Biochemist: What is the target, and where does the antibody sit on it?

Structural biologist: It is uL22, a protein of the large ribosomal subunit. The antibody Fv is modelled against a mostly helical patch with a few adjoining loop residues. All structures and outcomes here are computed predictions, untested by experiment.

Biochemist: The target sequence is: MESRAIARYLRVSPLKARQVADLVRGKDVSEALGILRYTNKKSSPLISKVVQSAVANAEHNYDMDSDALYISEILVNEGPVLKRMRPRAYGRADIRRHRTSHITVVLREREVK

The starting Fv is: VH: QVQLQQSGPRLVRPSQTLSLTCAISGDSVSNRFAIWSWIRQSPSRGLEWLGRTYFGSGQLNDYAVSVKSRITVNPDTSRNQFTLQLNSVTPEDTALYYCARSTVFNIAFDIWGQGTLVTVSS VL: QSALTQPASVSGSPGQSITISCTGTSSDIGSYDEISWYQQHPDKAPKVLLYEVKKRASGVSSRFSGSKSGNTASLTISGLQAEDQADYHCSSFVFGGDSVFGGGTKLTVL

Folding the sequences together gives this model.
């Protein structure tokens, strides 16, 4: 039995988001959320929200115990690259590239004995 | 229902240590989702977060820069409470002190103690 | 000086709407949605009204609403009532950082 949540089109680079995702992979949900709260990275609040959504899904849909949940999988997939035109000096335009990410969190219950 | 009950002396002399206790009912101080904070309030500075204790891979503490050289916040799992110690107090530490809870899900302070007015005076 | 800035006082008449601002920086309010609002009546502990910019805490009237634009969060109270006369505090939490409060706003109901 597993619970999952996905957030698509997040305005963070996949490389940077994976660095934070690696900190929480395999952790109990309580530990993971704590790590994210005290990690000063742009993707921390974004990953935190996906984990919280997965916890809410687990409790609401399956009556799972949040104390037993751990992050069995966390995946960061590359989303579309957004291109923006920026006015610069006198009649010139500049193109900026903005990477996006899709973040998937999968939770399972640990066997508690 | 989670409740926080404060205790401690209301008068402390300058240079001594201010010590306050916050007893928890309806939750555990070792709850890995919970964050336990001390906050004070004075007319001149308003609300001021002082520090917190919480459990990650072990006990962790964070303290406000303004007091971090003088403050200690400790959980006591056997008594289900947490404490504030503020060393070397001055009259500027006179304030209404609150303990408060937040969680890793919601960092807003949803439960507050009743408040303890501490006066620092000779 | 990264404290959050609130007006010292605001006033309104019963039935009106008022808005209290809370201005920070791009490093806090501009970057994070961990913004909360507290109501405090005299001689009482603060009580959370809103969290995550606009979510109402349990039991809080829908007359209280929140928003954020740029580096400024706002609390709006519609249908002002006499019992809304209180102090209002904003707070921000930065991931990896501290919780900080605004200076507080005294609301007077005329």
């Amino acid at each position: 039995m597993e619970s999952r949540a996905i957030a698509r089109y997040l305005r963070v680079s996949p490389l940077k988001a994976r660095q934070v995702a690696d900190l929480v992979r395999g952790k109990d949900v309580s530990e993971a959320l704590g790590i994210l709260r005290y990690t000063n990275k742009k993707s921390s609040p974004l990953i935190s929200k996906v984990v919280q959504s997965a916890v809410a899904n687990a409790e609401h849909n399956y009556d799972m115990d949040s104390d037993a949940l751990y992050i069995s999988e966390i995946l960061v997939n590359e989303g579309p690259v957004l291109k923006r035109m920026r006015p610069r000096a006198y009649g010139r335009a500049d193109i900026r590239r903005h990477r996006t990410s899709h973040i998937t969190v999968v939770l399972r219950e640990r066997e508690v004995k | 229902q989670v409740q926080l009950q404060q205790s401690g002396p209301r008068l402390v002399r300058p240079s001594q240590t201010l010590s306050l206790t916050c007893a928890i009912s309806g939750d555990s101080v070792s709850n890995r989702f919970a964050i336990w904070s001390w906050i004070r309030q004075s007319p001149s500075r308003g609300l001021e977060w002082l520090g917190r204790t919480y459990f990650g891979s072990g006990q962790l503490n964070d303290y406000a820069v303004s007091v971090k050289s003088r403050i200690t916040v400790n959980p006591d799992t056997s008594r289900n409470q947490f404490t504030l110690q503020l060393n070397s107090v001055t009259p500027e530490d006179t304030a209404l002190y609150y303990c408060a809870r937040s969680t890793v899900f919601n960092i807003a302070f949803d439960i507050w103690g009743q408040g303890t007015l501490v006066t620092v005076s000779s | 000086q990264s404290a959050l800035t609130q007006p010292a006082s605001v006033s309104g008449s019963p039935g009106q709407s008022i808005t209290i601002s809370c201005t920070g920086t791009s490093s806090d309010i501009g970057s994070y949605d961990e913004i909360s609002w507290y109501q405090q009546h005299p001689d009482k502990a603060p009580k959370v009204l809103l969290y995550e910019v606009k979510k109402r805490a349990s039991g809080v009237s829908s007359r209280f609403s929140g928003s954020k634009s740029g580096n400024t969060a706002s609390l709006t109270i519609s249908g002002l009532q006499a019992e809304d006369q209180a102090d209002y505090h904003c707070s921000s939490f930065v991931f990896g950082g501290d919780s900080v409060f605004g200076g507080g706003t005294k609301l007077t109901v005329l």

Numbering is sequential along each chain. HC and LC mark the antibody's heavy and light chains, and unprefixed residues are the target's. What happens with HC Val104Asp and LC Glu34Ala?

Structural biologist: HC Val104, in CDR-H3, touches Leu33 and hydrogen-bonds to Arg37 through its backbone. LC Glu34, in CDR-L1, forms a salt bridge with Arg37. The mutant is a large predicted loss, with no reliable placement on the target. Putting a charge beside leucine and removing arginine's partner could both hurt.

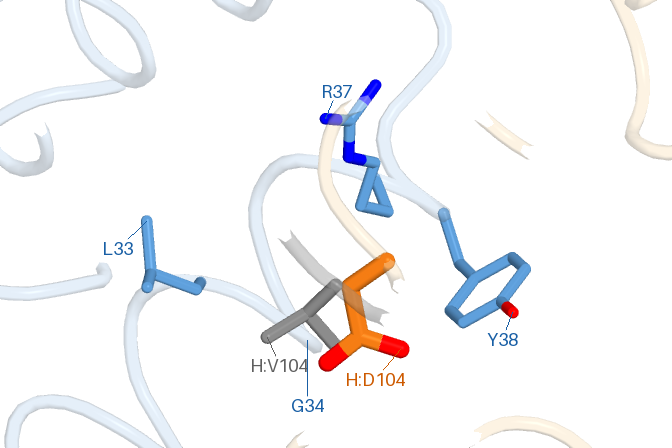
HC Val104Asp near Leu33 and Arg37, with the old side chain gray, the new one orange and target residues blue. In every panel, a dashed line is a polar contact in that particular model; a bond that most other predictions lack is treated as absent in the text.

Biochemist: What about HC Arg32Ser, HC Tyr54Ile and HC Ile107Leu?

Structural biologist: HC Arg32, in CDR-H1, pairs with Asp28; HC Tyr54, in CDR-H2, rests against Tyr38; and HC Ile107 lies against Arg37. The combination is computed to be very unfavorable, leaving the binding mode uncertain. The missing salt bridge is one plausible cause.

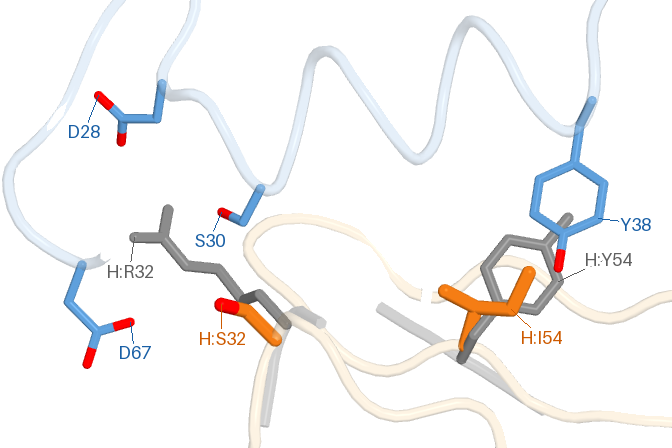
HC Arg32Ser and HC Tyr54Ile near Asp28 and Tyr38.

Biochemist: And HC Arg32Tyr with LC Tyr32Val?

Structural biologist: These replace Asp28's partner and the CDR-L1 ring covering Pro45. This is a much poorer predicted binder, without a dependable pose. Tyrosine lacks arginine's charge, and valine probably offers proline too little surface.

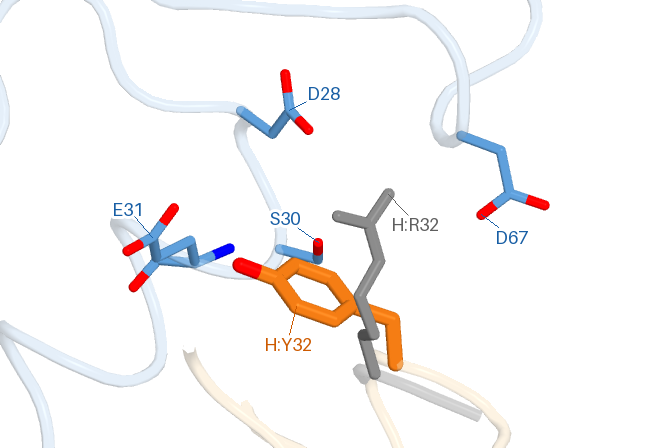
HC Arg32Tyr near Asp28 and Asp67.

Biochemist: What does LC Gly96Tyr do alone?

Structural biologist: This CDR-L3 glycine hydrogen-bonds to Arg37, backbone to backbone. Replacing it brings a large predicted loss, and no clear complex emerges. Such a close approach may leave no room for a ring, or may need glycine's backbone flexibility.

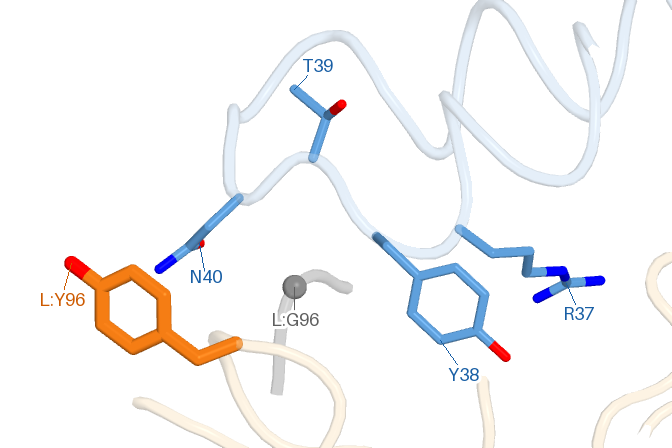
LC Gly96Tyr beside Arg37 through Asn40.

Biochemist: How about HC Tyr54Val with LC Tyr32Trp?

Structural biologist: The tyrosines touch Tyr38 and Pro45, respectively. The pair is a predicted gain and becomes the running best. Both replacements keep those contacts, while LC Phe93 loses touch with Tyr38. Tryptophan's broader face may cover proline better, but neither mutation is isolated.

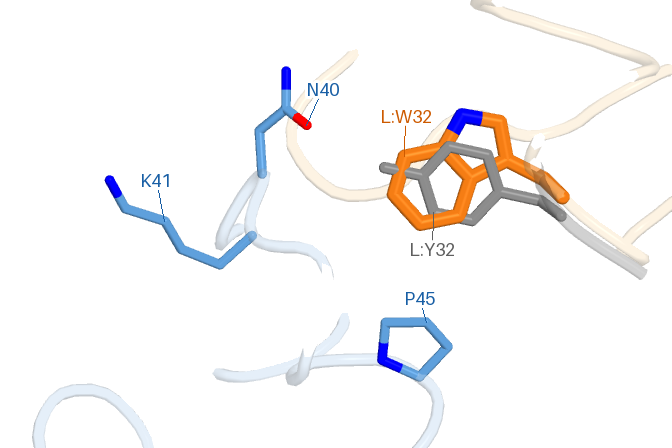
LC Tyr32Trp near Lys41 and Pro45.

Biochemist: From there, what about HC Val29Ile, HC Gln59Gly and LC Trp32Tyr?

Structural biologist: Only LC Trp32 has a steady contact, with Pro45. The mutant is expected to be a much weaker binder and cannot be placed reliably. Glycine might loosen CDR-H2, but the contacts do not explain so large a drop.

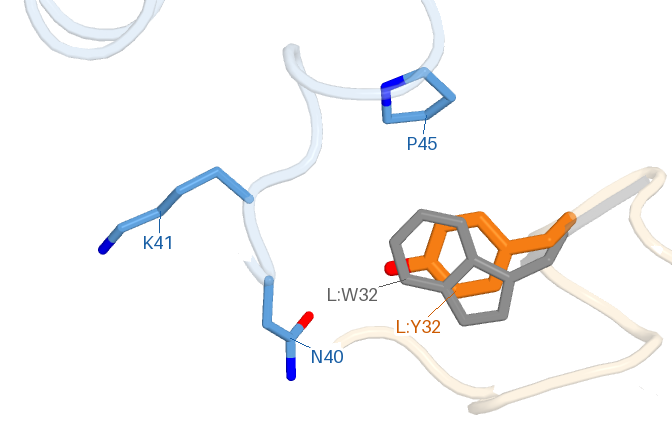
LC Trp32Tyr near Asn40 and Pro45.

Biochemist: And HC Phe33Ser, HC Ile35Met and LC Trp32Leu?

Structural biologist: HC Phe33 nestles among Val29, Ser30, Ser66 and Asp67, HC Ile35 grazes Tyr38, and LC Trp32 covers Pro45. The predicted loss is large and the pose uncertain. Removing two aromatic rings probably costs too much packing.

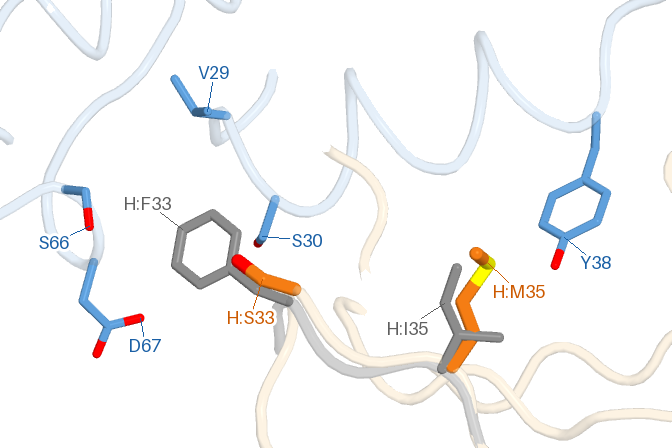
HC Phe33Ser and HC Ile35Met near Val29, Tyr38 and Ser66.

Biochemist: What comes of HC Val29Ile, HC Val54Tyr and LC Lys54Ser?

Structural biologist: HC Val54 touches Tyr38; the others, in CDR-H1 and CDR-L2, make no lasting contact. This is a better predicted binder, and all three mutations join the running best. The restored HC Tyr54 hydrogen-bonds to Ser30's backbone and lies against Gly34. Its reach and hydroxyl may help, though the other two, still without steady contacts, could act indirectly.

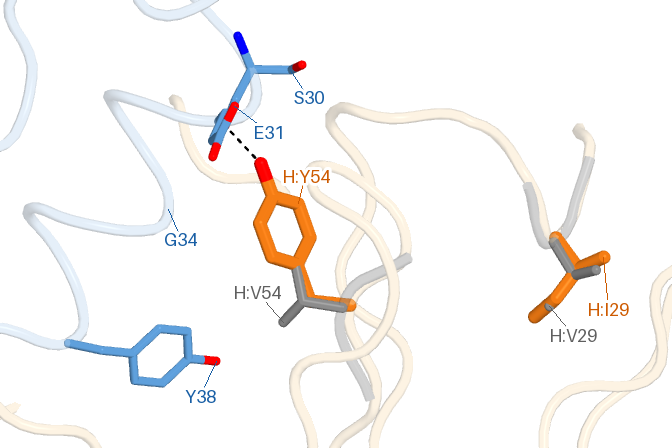
HC Val54Tyr and HC Val29Ile with Ser30 and Gly34.

Biochemist: What about LC Glu52Asp, LC Phe93Trp and LC Gly97Ile?

Structural biologist: LC Glu52 forms a salt bridge with Lys49, LC Phe93 leans on Arg37, and LC Gly97 brushes Arg37 and Tyr38. The set is computed to be strongly unfavorable, with no trustworthy pose. Aspartate may fall short of the lysine, and added bulk may crowd CDR-L3.

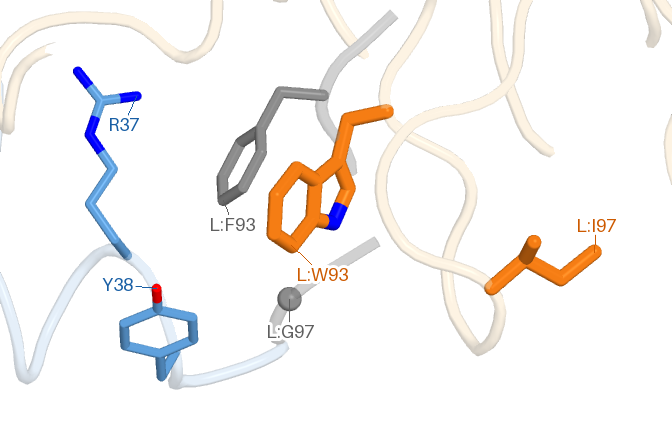
LC Phe93Trp and LC Gly97Ile beside Arg37 and Tyr38.

Biochemist: And HC Arg32Lys, HC Ser57Val and LC Phe95Asp?

Structural biologist: HC Arg32 here bridges Asp28 and Asp67, HC Ser57 touches Glu31, and LC Phe95 sits among Leu36, Arg37, Ser44 and Pro45. A large predicted loss follows, with the placement unresolved. Burying aspartate in place of a ring is probably costly, and lysine keeps arginine's charge but offers fewer hydrogen bonds.

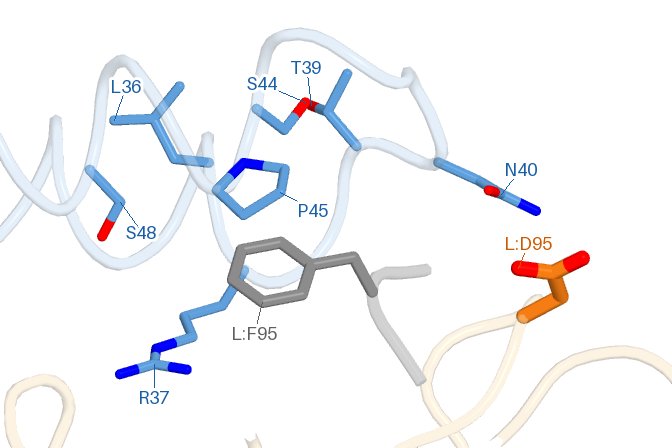
LC Phe95Asp among Leu36, Arg37, Ser44 and Pro45.

Biochemist: What does LC Gly97Phe do alone?

Structural biologist: The glycine only skims Arg37 and Tyr38. The mutant is a far poorer predicted binder, lacking a well-defined complex. As at neighboring LC Gly96, the loop probably needs a small or flexible residue.

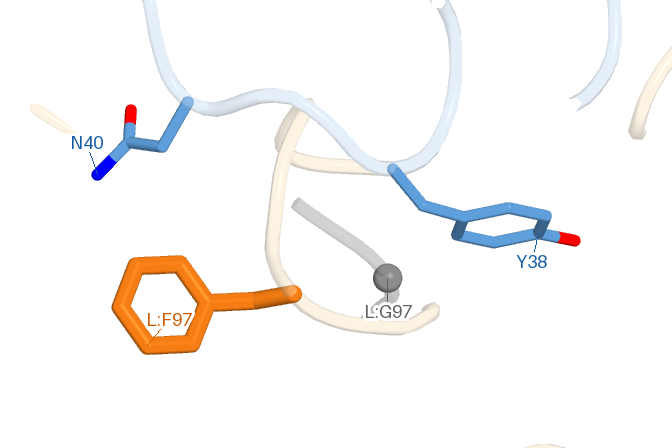
LC Gly97Phe near Tyr38 and Asn40.

Biochemist: And HC Gly56Asn alone?

Structural biologist: This CDR-H2 glycine hydrogen-bonds to Ser30 through its backbone. The mutation is computed to be favorable and enters the running best. Asparagine hydrogen-bonds to Tyr38, and HC Tyr54 moves from Ser30 and Gly34 back to Tyr38. Arg37 gains packing from HC Ile107 and a hydrogen bond from HC Phe105's backbone. The new amide may help settle the heavy chain around both target residues.

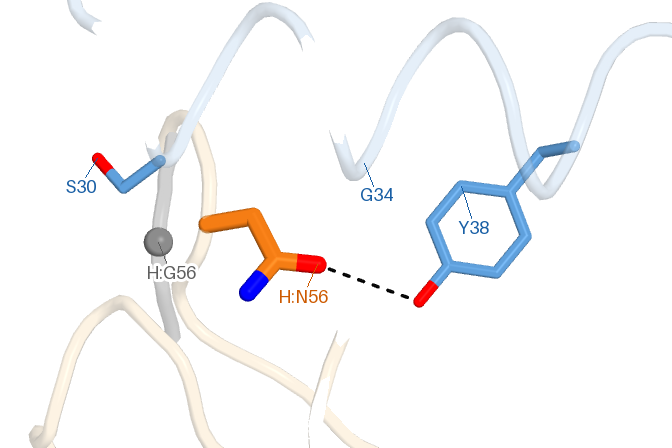
HC Gly56Asn near Ser30, Gly34 and Tyr38.

Biochemist: How about HC Phe33Thr, HC Phe105Arg and LC Trp32Leu?

Structural biologist: Their rings cover, respectively, the Val29 patch, Leu33 with Val55, and Pro45. The mutant is expected to be a far weaker binder. HC Thr33 and LC Leu32 make no steady contact, and HC Arg105 hydrogen-bonds to Ser30 instead. New packing elsewhere, on Gly34 and Tyr38, apparently cannot replace the lost hydrophobic contacts.

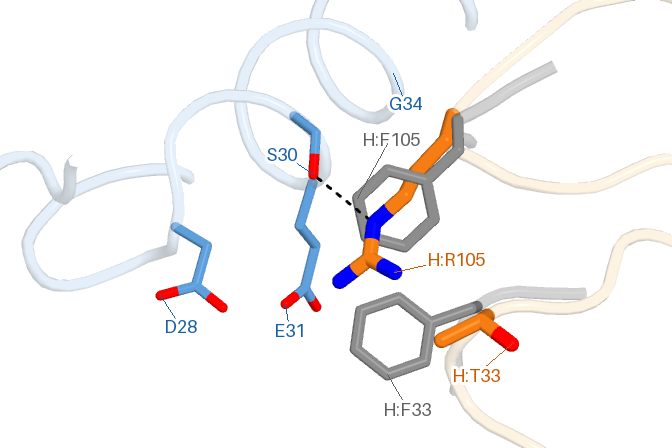
HC Phe105Arg and HC Phe33Thr near Asp28 and Ser30.

Biochemist: What about HC Ile107Leu with LC Phe95Leu?

Structural biologist: Both original residues touch Arg37, and the phenylalanine also reaches Leu36, Ser44 and Pro45. The result is a large predicted loss with no convincing pose. Since leucine is hydrophobic too, shape probably matters at one or both positions.

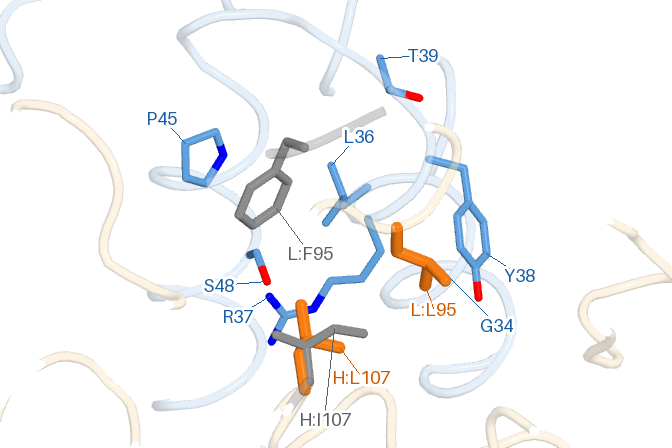
LC Phe95Leu and HC Ile107Leu around Leu36, Arg37 and Pro45.

Biochemist: And LC Trp32Tyr with LC Ala57Pro?

Structural biologist: The tryptophan covers Pro45, while the CDR-L2 alanine has no regular target partner. Predicted binding is essentially unchanged, so the running best stays. Tyrosine still rests on Pro45, and the new proline makes no steady contact. Either ring seems adequate, suggesting that the earlier loss involving LC Trp32Tyr owed more to the accompanying changes.

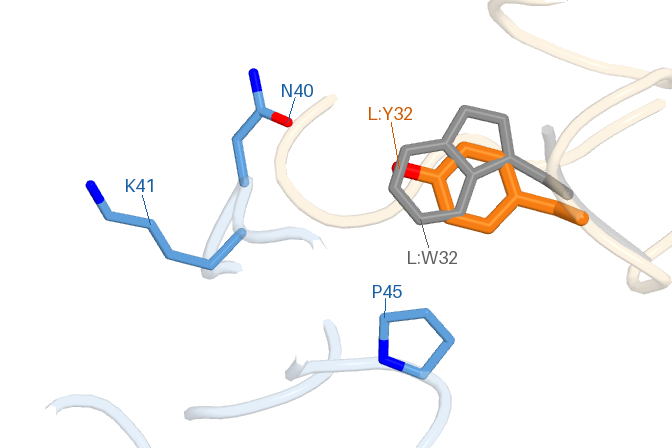
LC Trp32Tyr beside Lys41 and Pro45.

Biochemist: What happens with HC Arg32Ser, HC Tyr54Ile and HC Asn56Gly?

Structural biologist: HC Arg32 now engages Asp28, Ser30 and Asp67's backbone, and the other two hold Tyr38. The trio is computed to be highly unfavorable. The antibody adopts another pose, with HC Ser32 grazing Arg11, HC Ile54 against Tyr9 and HC Gly56 lacking a steady partner. Too few anchors may remain for the original arrangement.

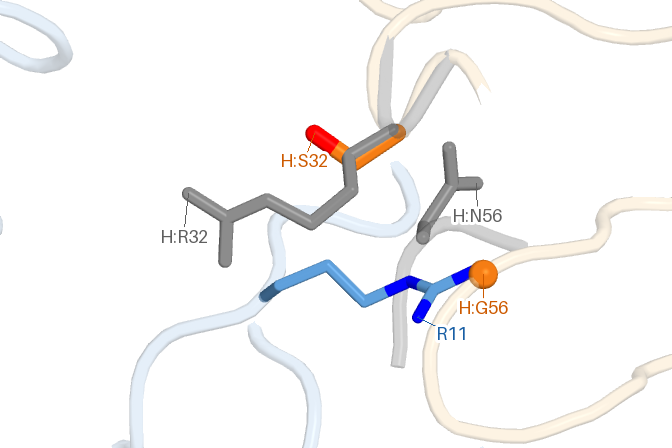
HC Arg32Ser and HC Asn56Gly with Arg11.

Biochemist: And HC Arg32Ser, HC Tyr54Leu and LC Trp32Tyr?

Structural biologist: The original residues contact the Asp28 patch, Tyr38 and Pro45, respectively. This is a much poorer predicted binder, with no settled placement. Because LC Tyr32 appears tolerable, the heavy-chain mutations are the likelier cause.

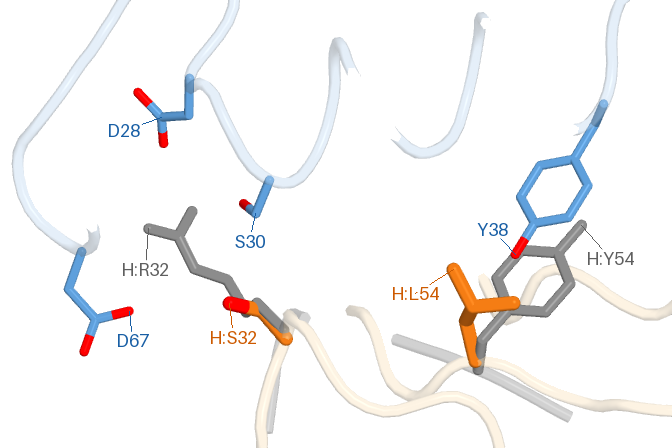
HC Arg32Ser and HC Tyr54Leu near Asp28, Ser30 and Tyr38.

Biochemist: Which design comes out best overall?

Structural biologist: The one carrying HC Val29Ile, HC Gly56Asn, LC Tyr32Trp and LC Lys54Ser. It is expected to be a far stronger binder than the start, and its interface is modelled with confidence.

Its sequence is: VH: QVQLQQSGPRLVRPSQTLSLTCAISGDSISNRFAIWSWIRQSPSRGLEWLGRTYFNSGQLNDYAVSVKSRITVNPDTSRNQFTLQLNSVTPEDTALYYCARSTVFNIAFDIWGQGTLVTVSS VL: QSALTQPASVSGSPGQSITISCTGTSSDIGSWDEISWYQQHPDKAPKVLLYEVSKRASGVSSRFSGSKSGNTASLTISGLQAEDQADYHCSSFVFGGDSVFGGGTKLTVL

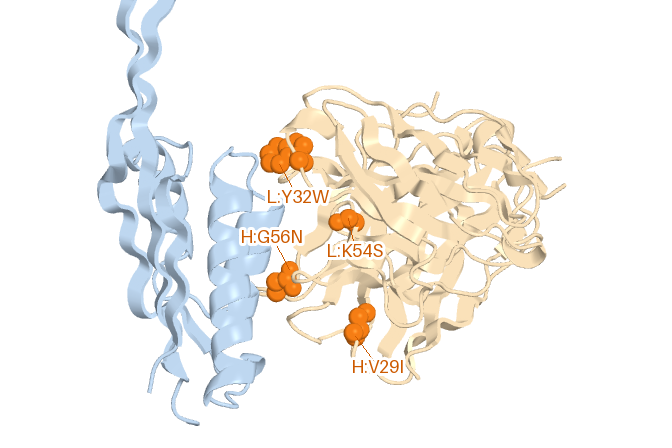
The whole final complex, with the target pale blue, the binder pale orange and side chains that differ from the start as orange spheres.

Biochemist: So what does this target want from a binder?

Structural biologist: The predictions favor surrounding Arg37 with an acid at LC Glu34, packing from HC Ile107 and LC Phe93, and backbone hydrogen bonds from HC Val104, HC Phe105 and LC Gly96. Tyr38 suits a ring at HC Tyr54 and an amide at HC Asn56, the only predicted gain traced to a single mutation.

They also favor aromatic rings at HC Phe33, HC Phe105 and LC Phe95, with tryptophan or tyrosine at LC position 32 over Pro45. Complementary charges complete the interface: HC Arg32 with Asp28, and LC Glu52 with Lys49.

They disfavor charges in the hydrophobic patches, broken salt bridges and, generally, trading rings for smaller side chains, though that evidence comes from combined mutations. The clearest thing to avoid is a bulky ring in place of LC Gly96 or LC Gly97, where either change alone brings a large predicted loss.